The target is a carrier domain-containing protein from Microcystis: MTPQDPYRIKLNDLIREGISDPAIVLTADLHLEEDLGIDSLDKWELLARIEKEFNISLGWESLQKVDTVRSLYDIVSDALNNL

The starting binder is a nanobody, numbered sequentially along its chain: QVQLQESGGGLVQAGGSLRLSCAASGRGFSIGTSGWFRQAPGKEREFVAAIRWSDGTTNYADSVKGRFTISRDNAKNTVYLQMNSLKPEDTAVYYCAAEARERGRPPKLYWGQGTQVTVSS

Folding the sequences together gives this model.
């Protein structure tokens, strides 16, 4: 879960497609909705793109637990480790 | 408290159409986002379509763009999925999902029980 991980660069690119402010510095503690403006509609689309881009399954039953950039990193990292 | 009930599934021939409904019920709630997911036998649940209730903005999975349309009826607390040009690969259990807020509580994700859609070749 470090900035140097190859999947994290790609993941951050996907997150940035969902936000319009290029000045926002993306940090793990930011909340997807309150800080980045990624509401449930945008979050569901983002997660679907991530599944396709990484060819993984994220487990949509746990969707409510994904609320920060860190929680998104964690769910993706867990799914990649289980390939 | 908030409950989602799907209806409208069934058996249809390829090229046909179906319309799914998902009615939300409960006391003192508002819906932020509704959507549809599906799960084919032996596969994980996947995103199909979603709609933001405040402005009607929609998103679709690539596999259904141009064939499926999501809409909502605010007065009935109901979201619809119009499925046209159906293909055998659309065969799945379709689940309604909604993020809704009960008064004085944080938003919560709710799921319906699912409705079977079977598309025969």
């Amino acid at each position: 879960m470090t900035p140097q991980d190859p999947y994290r660069i790609k993941l951050n690119d996907l997150i940035r497609e969902g936000i319009s402010d290029p000045a926002i510095v993306l940090t793990a503690d930011l909340h997807l909705e309150e800080d980045l403006g990624i509401d449930s509609l945008d979050k569901w689309e983002l997660l679907a793109r991530i599944e396709k881009e990484f060819n993984i399954s994220l487990g949509w039953e746990s969707l409510q637990k994904v609320d920060t950039v860190r929680s998104l990193y964690d769910i993706v990292s867990d799914a990649l480790n289980n390939l | 408290q908030v409950q989602l009930q799907e209806s409208g599934g069934g058996l249809v021939q390829a090229g046909g159409s179906l319309r799914l409904s998902c009615a939300a019920s409960g006391r003192g709630f508002s819906i932020g986002t509704s959507g549809w997911f599906r799960q084919a036998p032996g596969k994980e649940r996947e995103f199909v379509a979603a709609i933001r209730w405040s402005d009607g903005t929609t998103n679709y999975a690539d596999s259904v763009k141009g064939r499926f349309t999501i809409s909502r009826d605010n007065a009935k607390n109901t979201v619809y999925l119009q499925m046209n040009s159906l293909k055998p690969e659309d065969t799945a259990v379709y689940y309604c999902a909604a993020e809704a807020r009960e008064r004085g509580r944080p938003p919560k994700l709710y799921w319906g029980q699912g409705t079977q859609v079977t598309v025969s070749s």

Every structure and outcome here comes from computation, and none from measurement.

What happens when the starting nanobody receives S30R, E99F and K108E?

The trio is predicted to diminish binding sharply, and no reliable pose emerges. In the starting design, CDR3 residue E99 hydrogen-bonds to the target's S40, which phenylalanine's side chain cannot do. K108 only grazes the target's Q64, and S30 in CDR1 has no lasting contact. That makes E99F the likeliest culprit, though the mutations are not separated. The starting design remains the baseline.

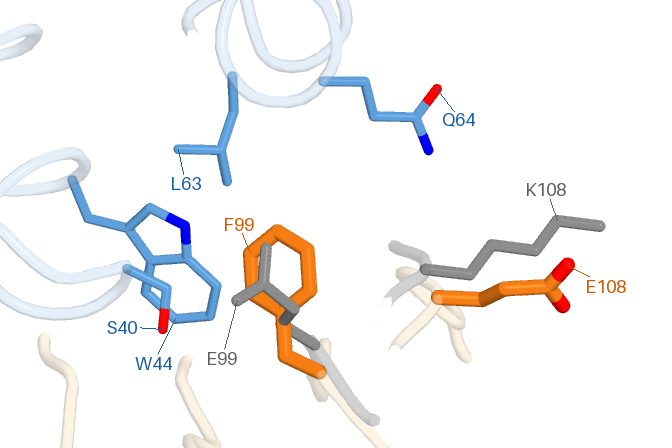
E99F and K108E near target S40, W44, L63 and Q64, with old side chains gray, new ones orange and target residues blue. Only one of the repeated predictions is pictured each time, with dashes for its possible hydrogen bonds; only those that persist from model to model count as bonds in the text.

How does the baseline respond to A50V, E99D and P107D?

These are expected to reduce affinity greatly, again leaving no dependable pose, and are dropped. A50 in CDR2 lies against the target's W44, where valine may be too bulky. Aspartate at 99 keeps the charge but may be too short to reach target S40. P107 only brushes target Q64, although proline could help shape CDR3.

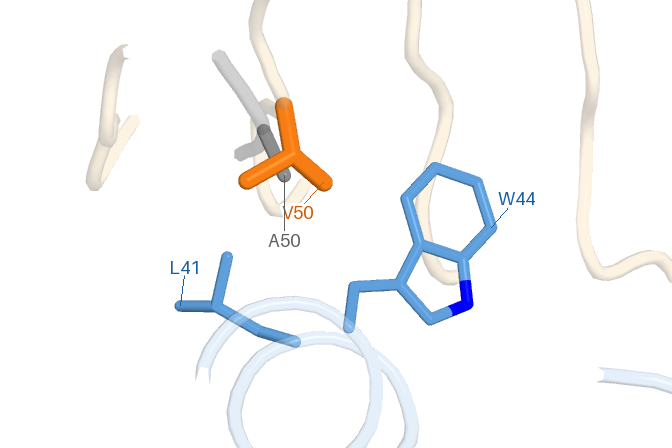
A50V beside target L41 and W44.

What does A98I do in CDR3?

It is predicted to be helpful and becomes part of the baseline. The contacts do not explain why: A98 skims the target's W44, I98 makes no consistent target contact, and binder N59 loses its packing on target L41 and its hydrogen bond to target E45. The larger hydrophobic side chain might support the loop from within.

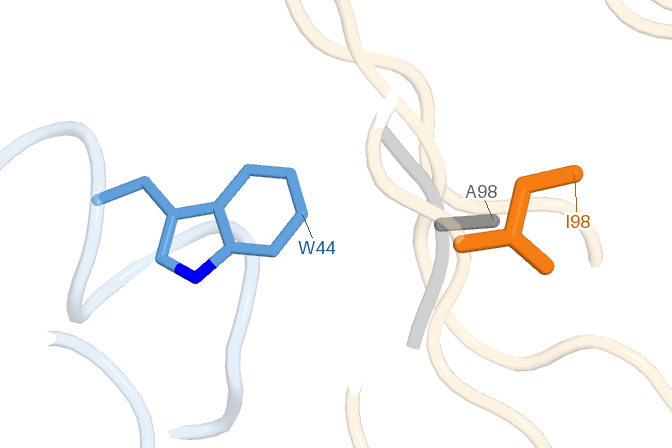
A98I near target W44.

What comes of combining N59T, K108L and L109I?

Together they are expected to enhance affinity, and all three are carried forward. In CDR2, N59 only rests against the target's E45, whereas T59 also hydrogen-bonds to it. I109 keeps the backbone hydrogen bond and packing with target Q64 but gives up leucine's contacts with W44 and L63. L108, like the lysine, hardly meets Q64. Elsewhere, binder T33 gains a hydrogen bond to target S40, and binder A97 settles against W44. The new polar contacts may explain the gain, but no single mutation can be credited.

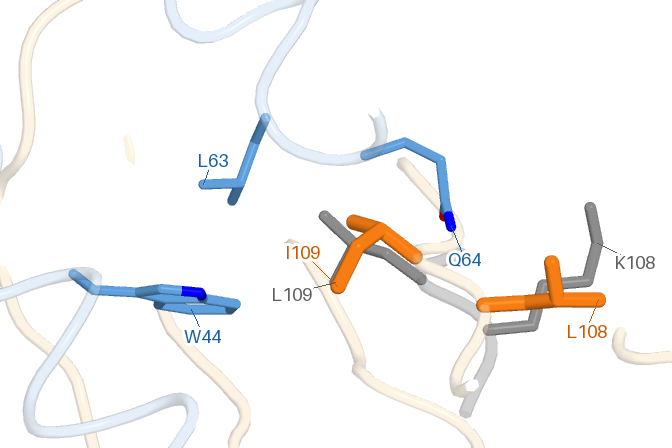
L109I and K108L near target W44, L63 and Q64.

And if S34N, R101Q and L108R are added?

The set is expected to hurt, so the baseline stands. R101 in CDR3 forms a salt bridge with the target's E33, while neutral Q101 finds no stable partner. Framework residue W111 also comes away from target L63. Binder positions 34 and 108 remain at the fringes of W44 and Q64, so the lost charge pair is the most plausible cause.

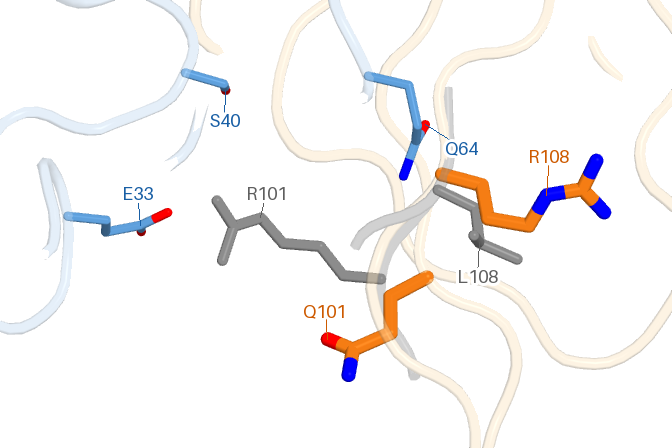
R101Q and L108R with target E33, S40 and Q64.

How does T33H fare in CDR1?

This lone mutation is predicted to be very harmful and is not kept. T33 nestles against the target's S40, L41 and W44, hydrogen-bonding to S40 and to the backbone of L41. Histidine retains the backbone bond and the packing on S40 and L41, but loses the S40 hydrogen bond and the W44 contact. Binder A97 also leaves W44, and the salt bridge from binder R101 to target E33 breaks. The ring seems too large for a spot that suits a small hydroxyl side chain.

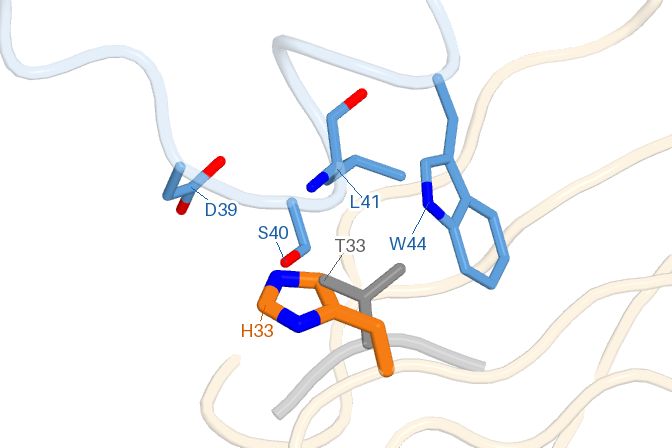
T33H among target D39, S40, L41 and W44.

What about T33I together with R52K and A97T?

A steep drop in affinity is expected, and the baseline is unchanged. I33 still lies against the target's S40, L41 and W44 but makes neither of threonine's hydrogen bonds. In CDR2, R52 pairs with target D39 and D42 and leans on L41, whereas K52 reaches only D39, perhaps because lysine lacks arginine's broad charged head. T97 touches W44 as alanine does. The links from binder T59 to target E45 and from binder R101 to target E33 also lapse, so the damage may be spread across the polar network.

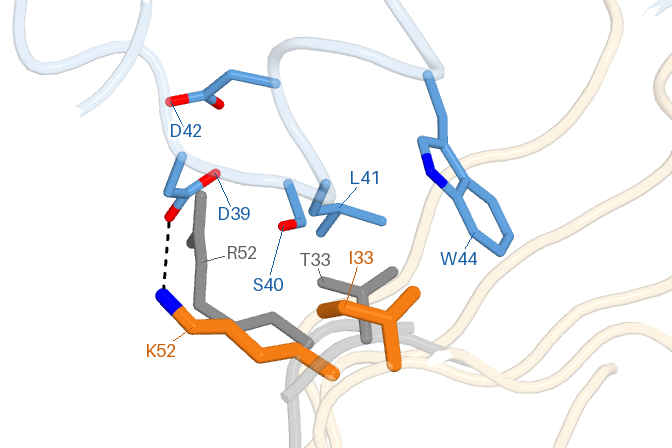
T33I and R52K with target D39, S40, L41, D42 and W44.

Where do S34T, R101E and I109F lead?

They are predicted to diminish binding severely and are set aside. E101 replaces the salt bridge to the target's E33 with a charge that should repel it, and makes no sustained contact. F109 keeps its hold on target Q64 and adds W44 and L63, while T34 stays peripheral. Meanwhile, binder T33 and T59 lose their hydrogen bonds to target S40 and E45, and binder A97 leaves W44. The charge reversal is a likely contributor, and the added aromatic packing does not rescue the design.

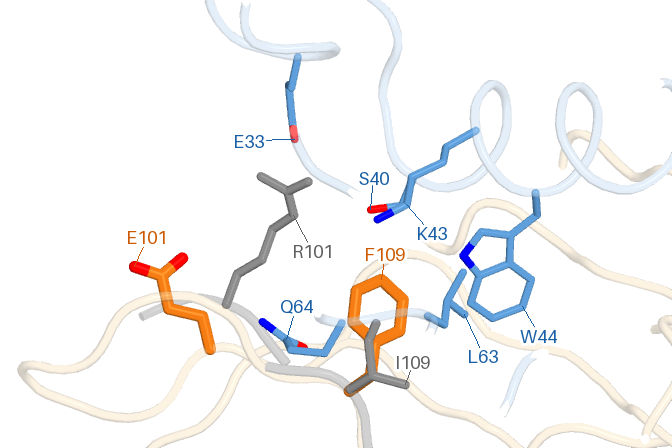
I109F and R101E with target E33, S40, K43, W44, L63 and Q64.

What is the effect of I51L in CDR2?

It is predicted to be harmless but brings no clear gain, so I51 stays. Both isomers only graze the target's L41, and exchanging such similar side chains at the margin probably matters little.

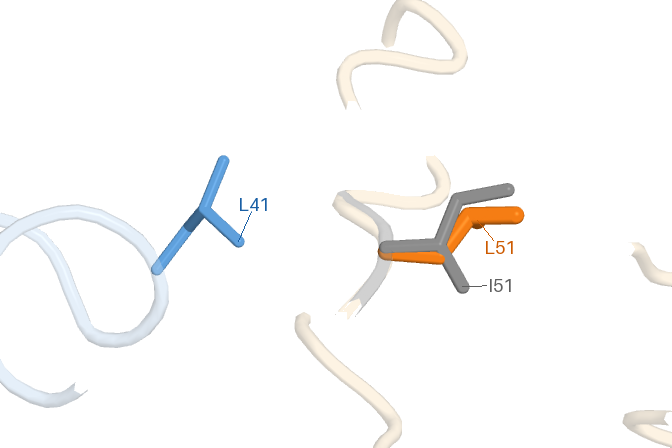
I51L near target L41.

What if I109L restores the original leucine?

Predicted affinity is about the same, and the baseline keeps I109. Leucine preserves the backbone hydrogen bond and packing with the target's Q64 and regains W44 and L63, while binder F47 picks up W44. In exchange, binder T33 loses its hydrogen bond to S40, A97 leaves W44 and W111 leaves target W60. These changes appear to cancel, suggesting that isoleucine alone does not account for the fourth trial's gain.

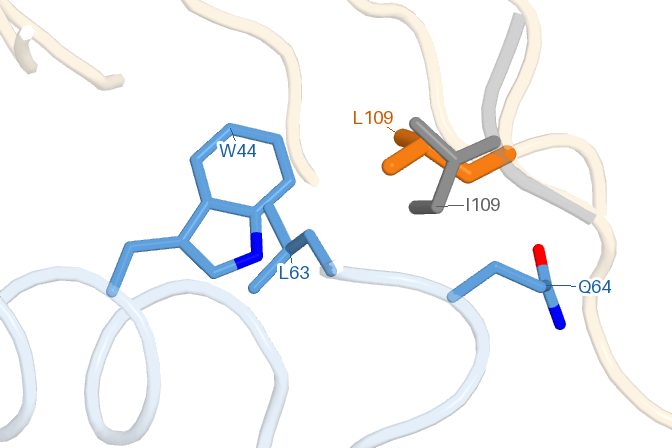
I109L beside target W44, L63 and Q64.

What follows from rewriting CDR1 with T33Y, S34P and G35Y?

The combination is expected to hurt badly and is discarded. Y33 hydrogen-bonds to the target's D39 and lies along D39, S40 and L41, but lacks threonine's hydrogen bonds and its W44 contact. Y35 presses on W44, which glycine only skims, and P34 loses even serine's faint contact. The nanobody shifts: framework R45 and F47 gain target W60 and W44, but R45 loses its salt bridge to target E61, and binder E44 leaves target S57. The large rings probably push the binder out of register.

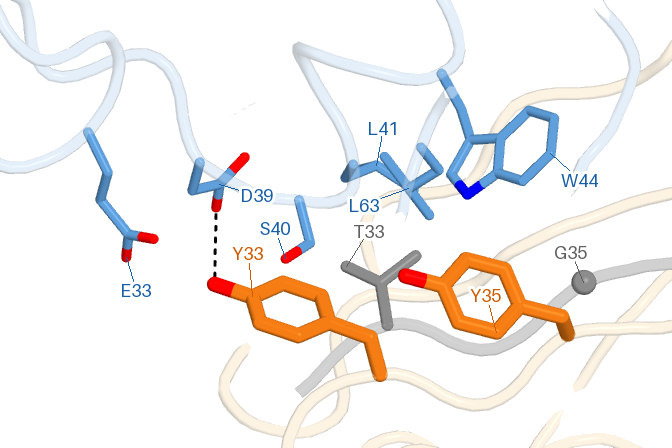
T33Y and G35Y with target E33, D39, S40, L41, W44 and L63.

What does E99F do on its own?

It is predicted to be strongly harmful, so E99 stays. Glutamate sits close to the target's like-charged E33, and removing it might seem attractive. Yet F99 merely rests on target S40, where glutamate forms a hydrogen bond. Binder R101 also loses its salt bridge to E33, T59 its hydrogen bond to target E45, and A97 its contact with W44. Glutamate's polar bonding apparently outweighs any repulsion, and this mutation could be enough to explain the first trial.

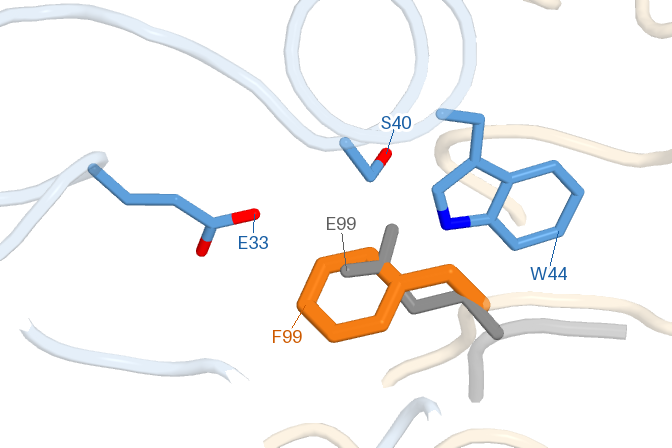
E99F near target E33, S40 and W44.

How do T33M, R52P and I109T play out?

Binding is predicted to diminish drastically, with no trustworthy pose, and none is retained. Methionine lacks the hydroxyl that T33 offers the target's S40. Proline cannot replace R52's salt bridges to target D39 and D42, and may distort CDR2. Threonine makes position 109, beside target Q64, more polar. Their individual shares are unknown.

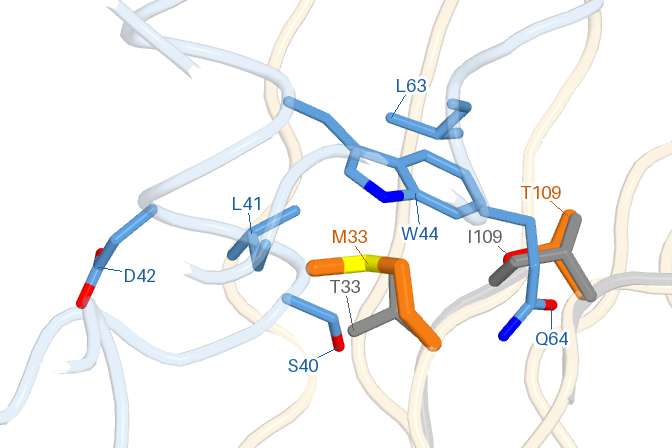
T33M and I109T, with the variant laid onto the earlier design's pose, near target S40, L41, D42, W44, L63 and Q64.

What results from S30R, T59N and E99T?

These are expected to reduce affinity heavily, and the binder finds no convincing placement, so the baseline holds. T59 hydrogen-bonds to the target's E45, but asparagine does so too in the starting design, making that reversion an unlikely sole cause. S30 has no regular target contact. Suspicion falls on threonine at 99, which lacks glutamate's reach and charge near target S40, although S30R is never tested alone.

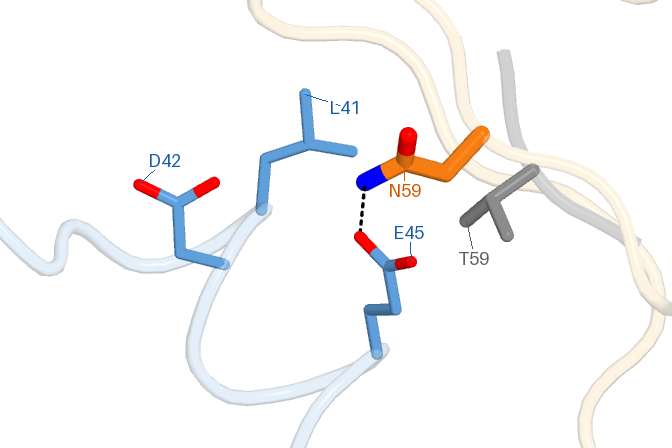
T59N with target L41, D42 and E45.

What changes with G32E, I51L and I109V?

The group is expected neither to help nor to hurt, and is not adopted. V109 keeps the backbone hydrogen bond and packing with the target's Q64 and adds L63, while L51 remains marginal. G32 just brushes target S40, whereas E32 brings a negative charge near target E33. Binder E99 moves away from E33, trading its S40 hydrogen bond for packing there, a salt bridge with target K43 and a hydrogen bond to W44. A97 loses W44. Glutamate at 99 thus seems able to serve with different polar partners.

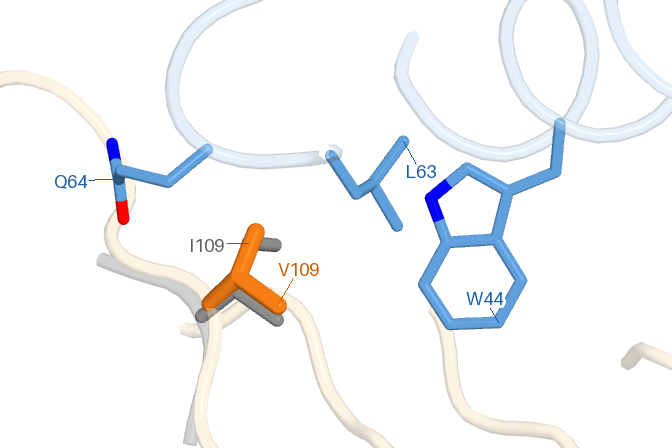
I109V beside target W44, L63 and Q64.

What difference does T57V make in CDR2?

It is predicted to leave binding essentially unchanged, and T57 is retained. Both side chains lie against the target's L41. Valine has nearly threonine's shape, so this contact appears to depend on fit more than on the hydroxyl.

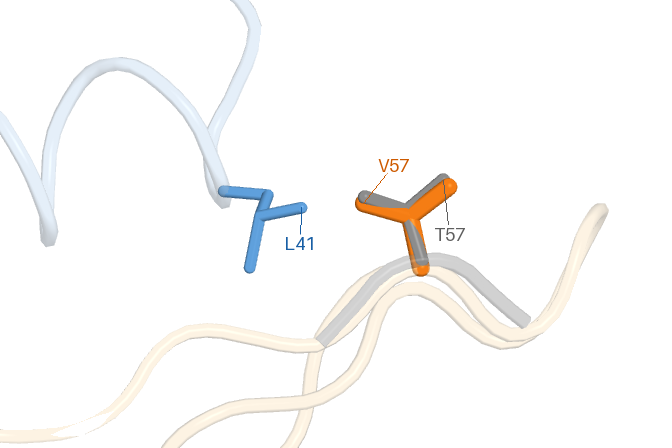
T57V against target L41.

Which design comes out best overall?

It is the baseline from the fourth trial, carrying A98I, N59T, K108L and L109I. It has a confidently modelled interface and is expected to bind better than the starting nanobody: QVQLQESGGGLVQAGGSLRLSCAASGRGFSIGTSGWFRQAPGKEREFVAAIRWSDGTTTYADSVKGRFTISRDNAKNTVYLQMNSLKPEDTAVYYCAIEARERGRPPLIYWGQGTQVTVSS

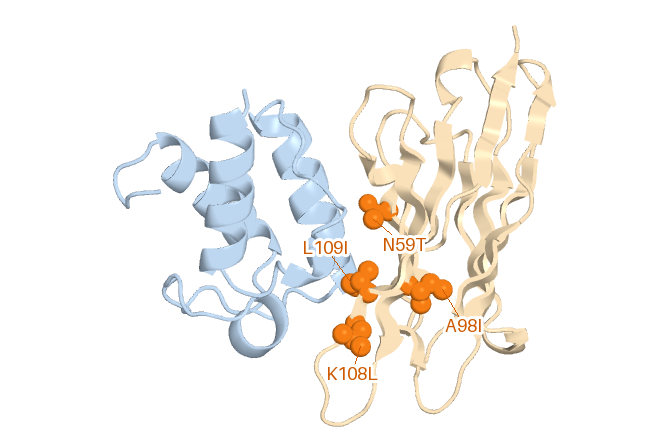
The whole final complex, with the target pale blue, the binder pale orange and side chains that differ from the start as orange spheres.

What does this target want from a binder?

The predictions favor a hydrophobic surface over the target's W44, A48, W60 and L63, supplied by binder F37, F47, A50, A97 and W111. Around it, they favor complementary charges: binder R52 for target D39 and D42, R101 for target E33, R45 for target E61, and D62 for target K52. Of these, only 52 and 101 are varied, and always alongside other mutations.

The clearest preferences are for a small, hydrogen-bonding threonine at binder position 33 and a long, acidic glutamate at 99, both near target S40. Isoleucine is favored at 98, and threonine at 59 offers a hydrogen bond to target E45. Position 109 accepts isoleucine, leucine and apparently valine, each keeping the backbone bond to target Q64, while 51 and 57 tolerate similar hydrophobic side chains. The predictions argue against bulky residues at 33, replacing E99, removing either arginine at 52 or 101, and adding packing at the expense of the polar contacts.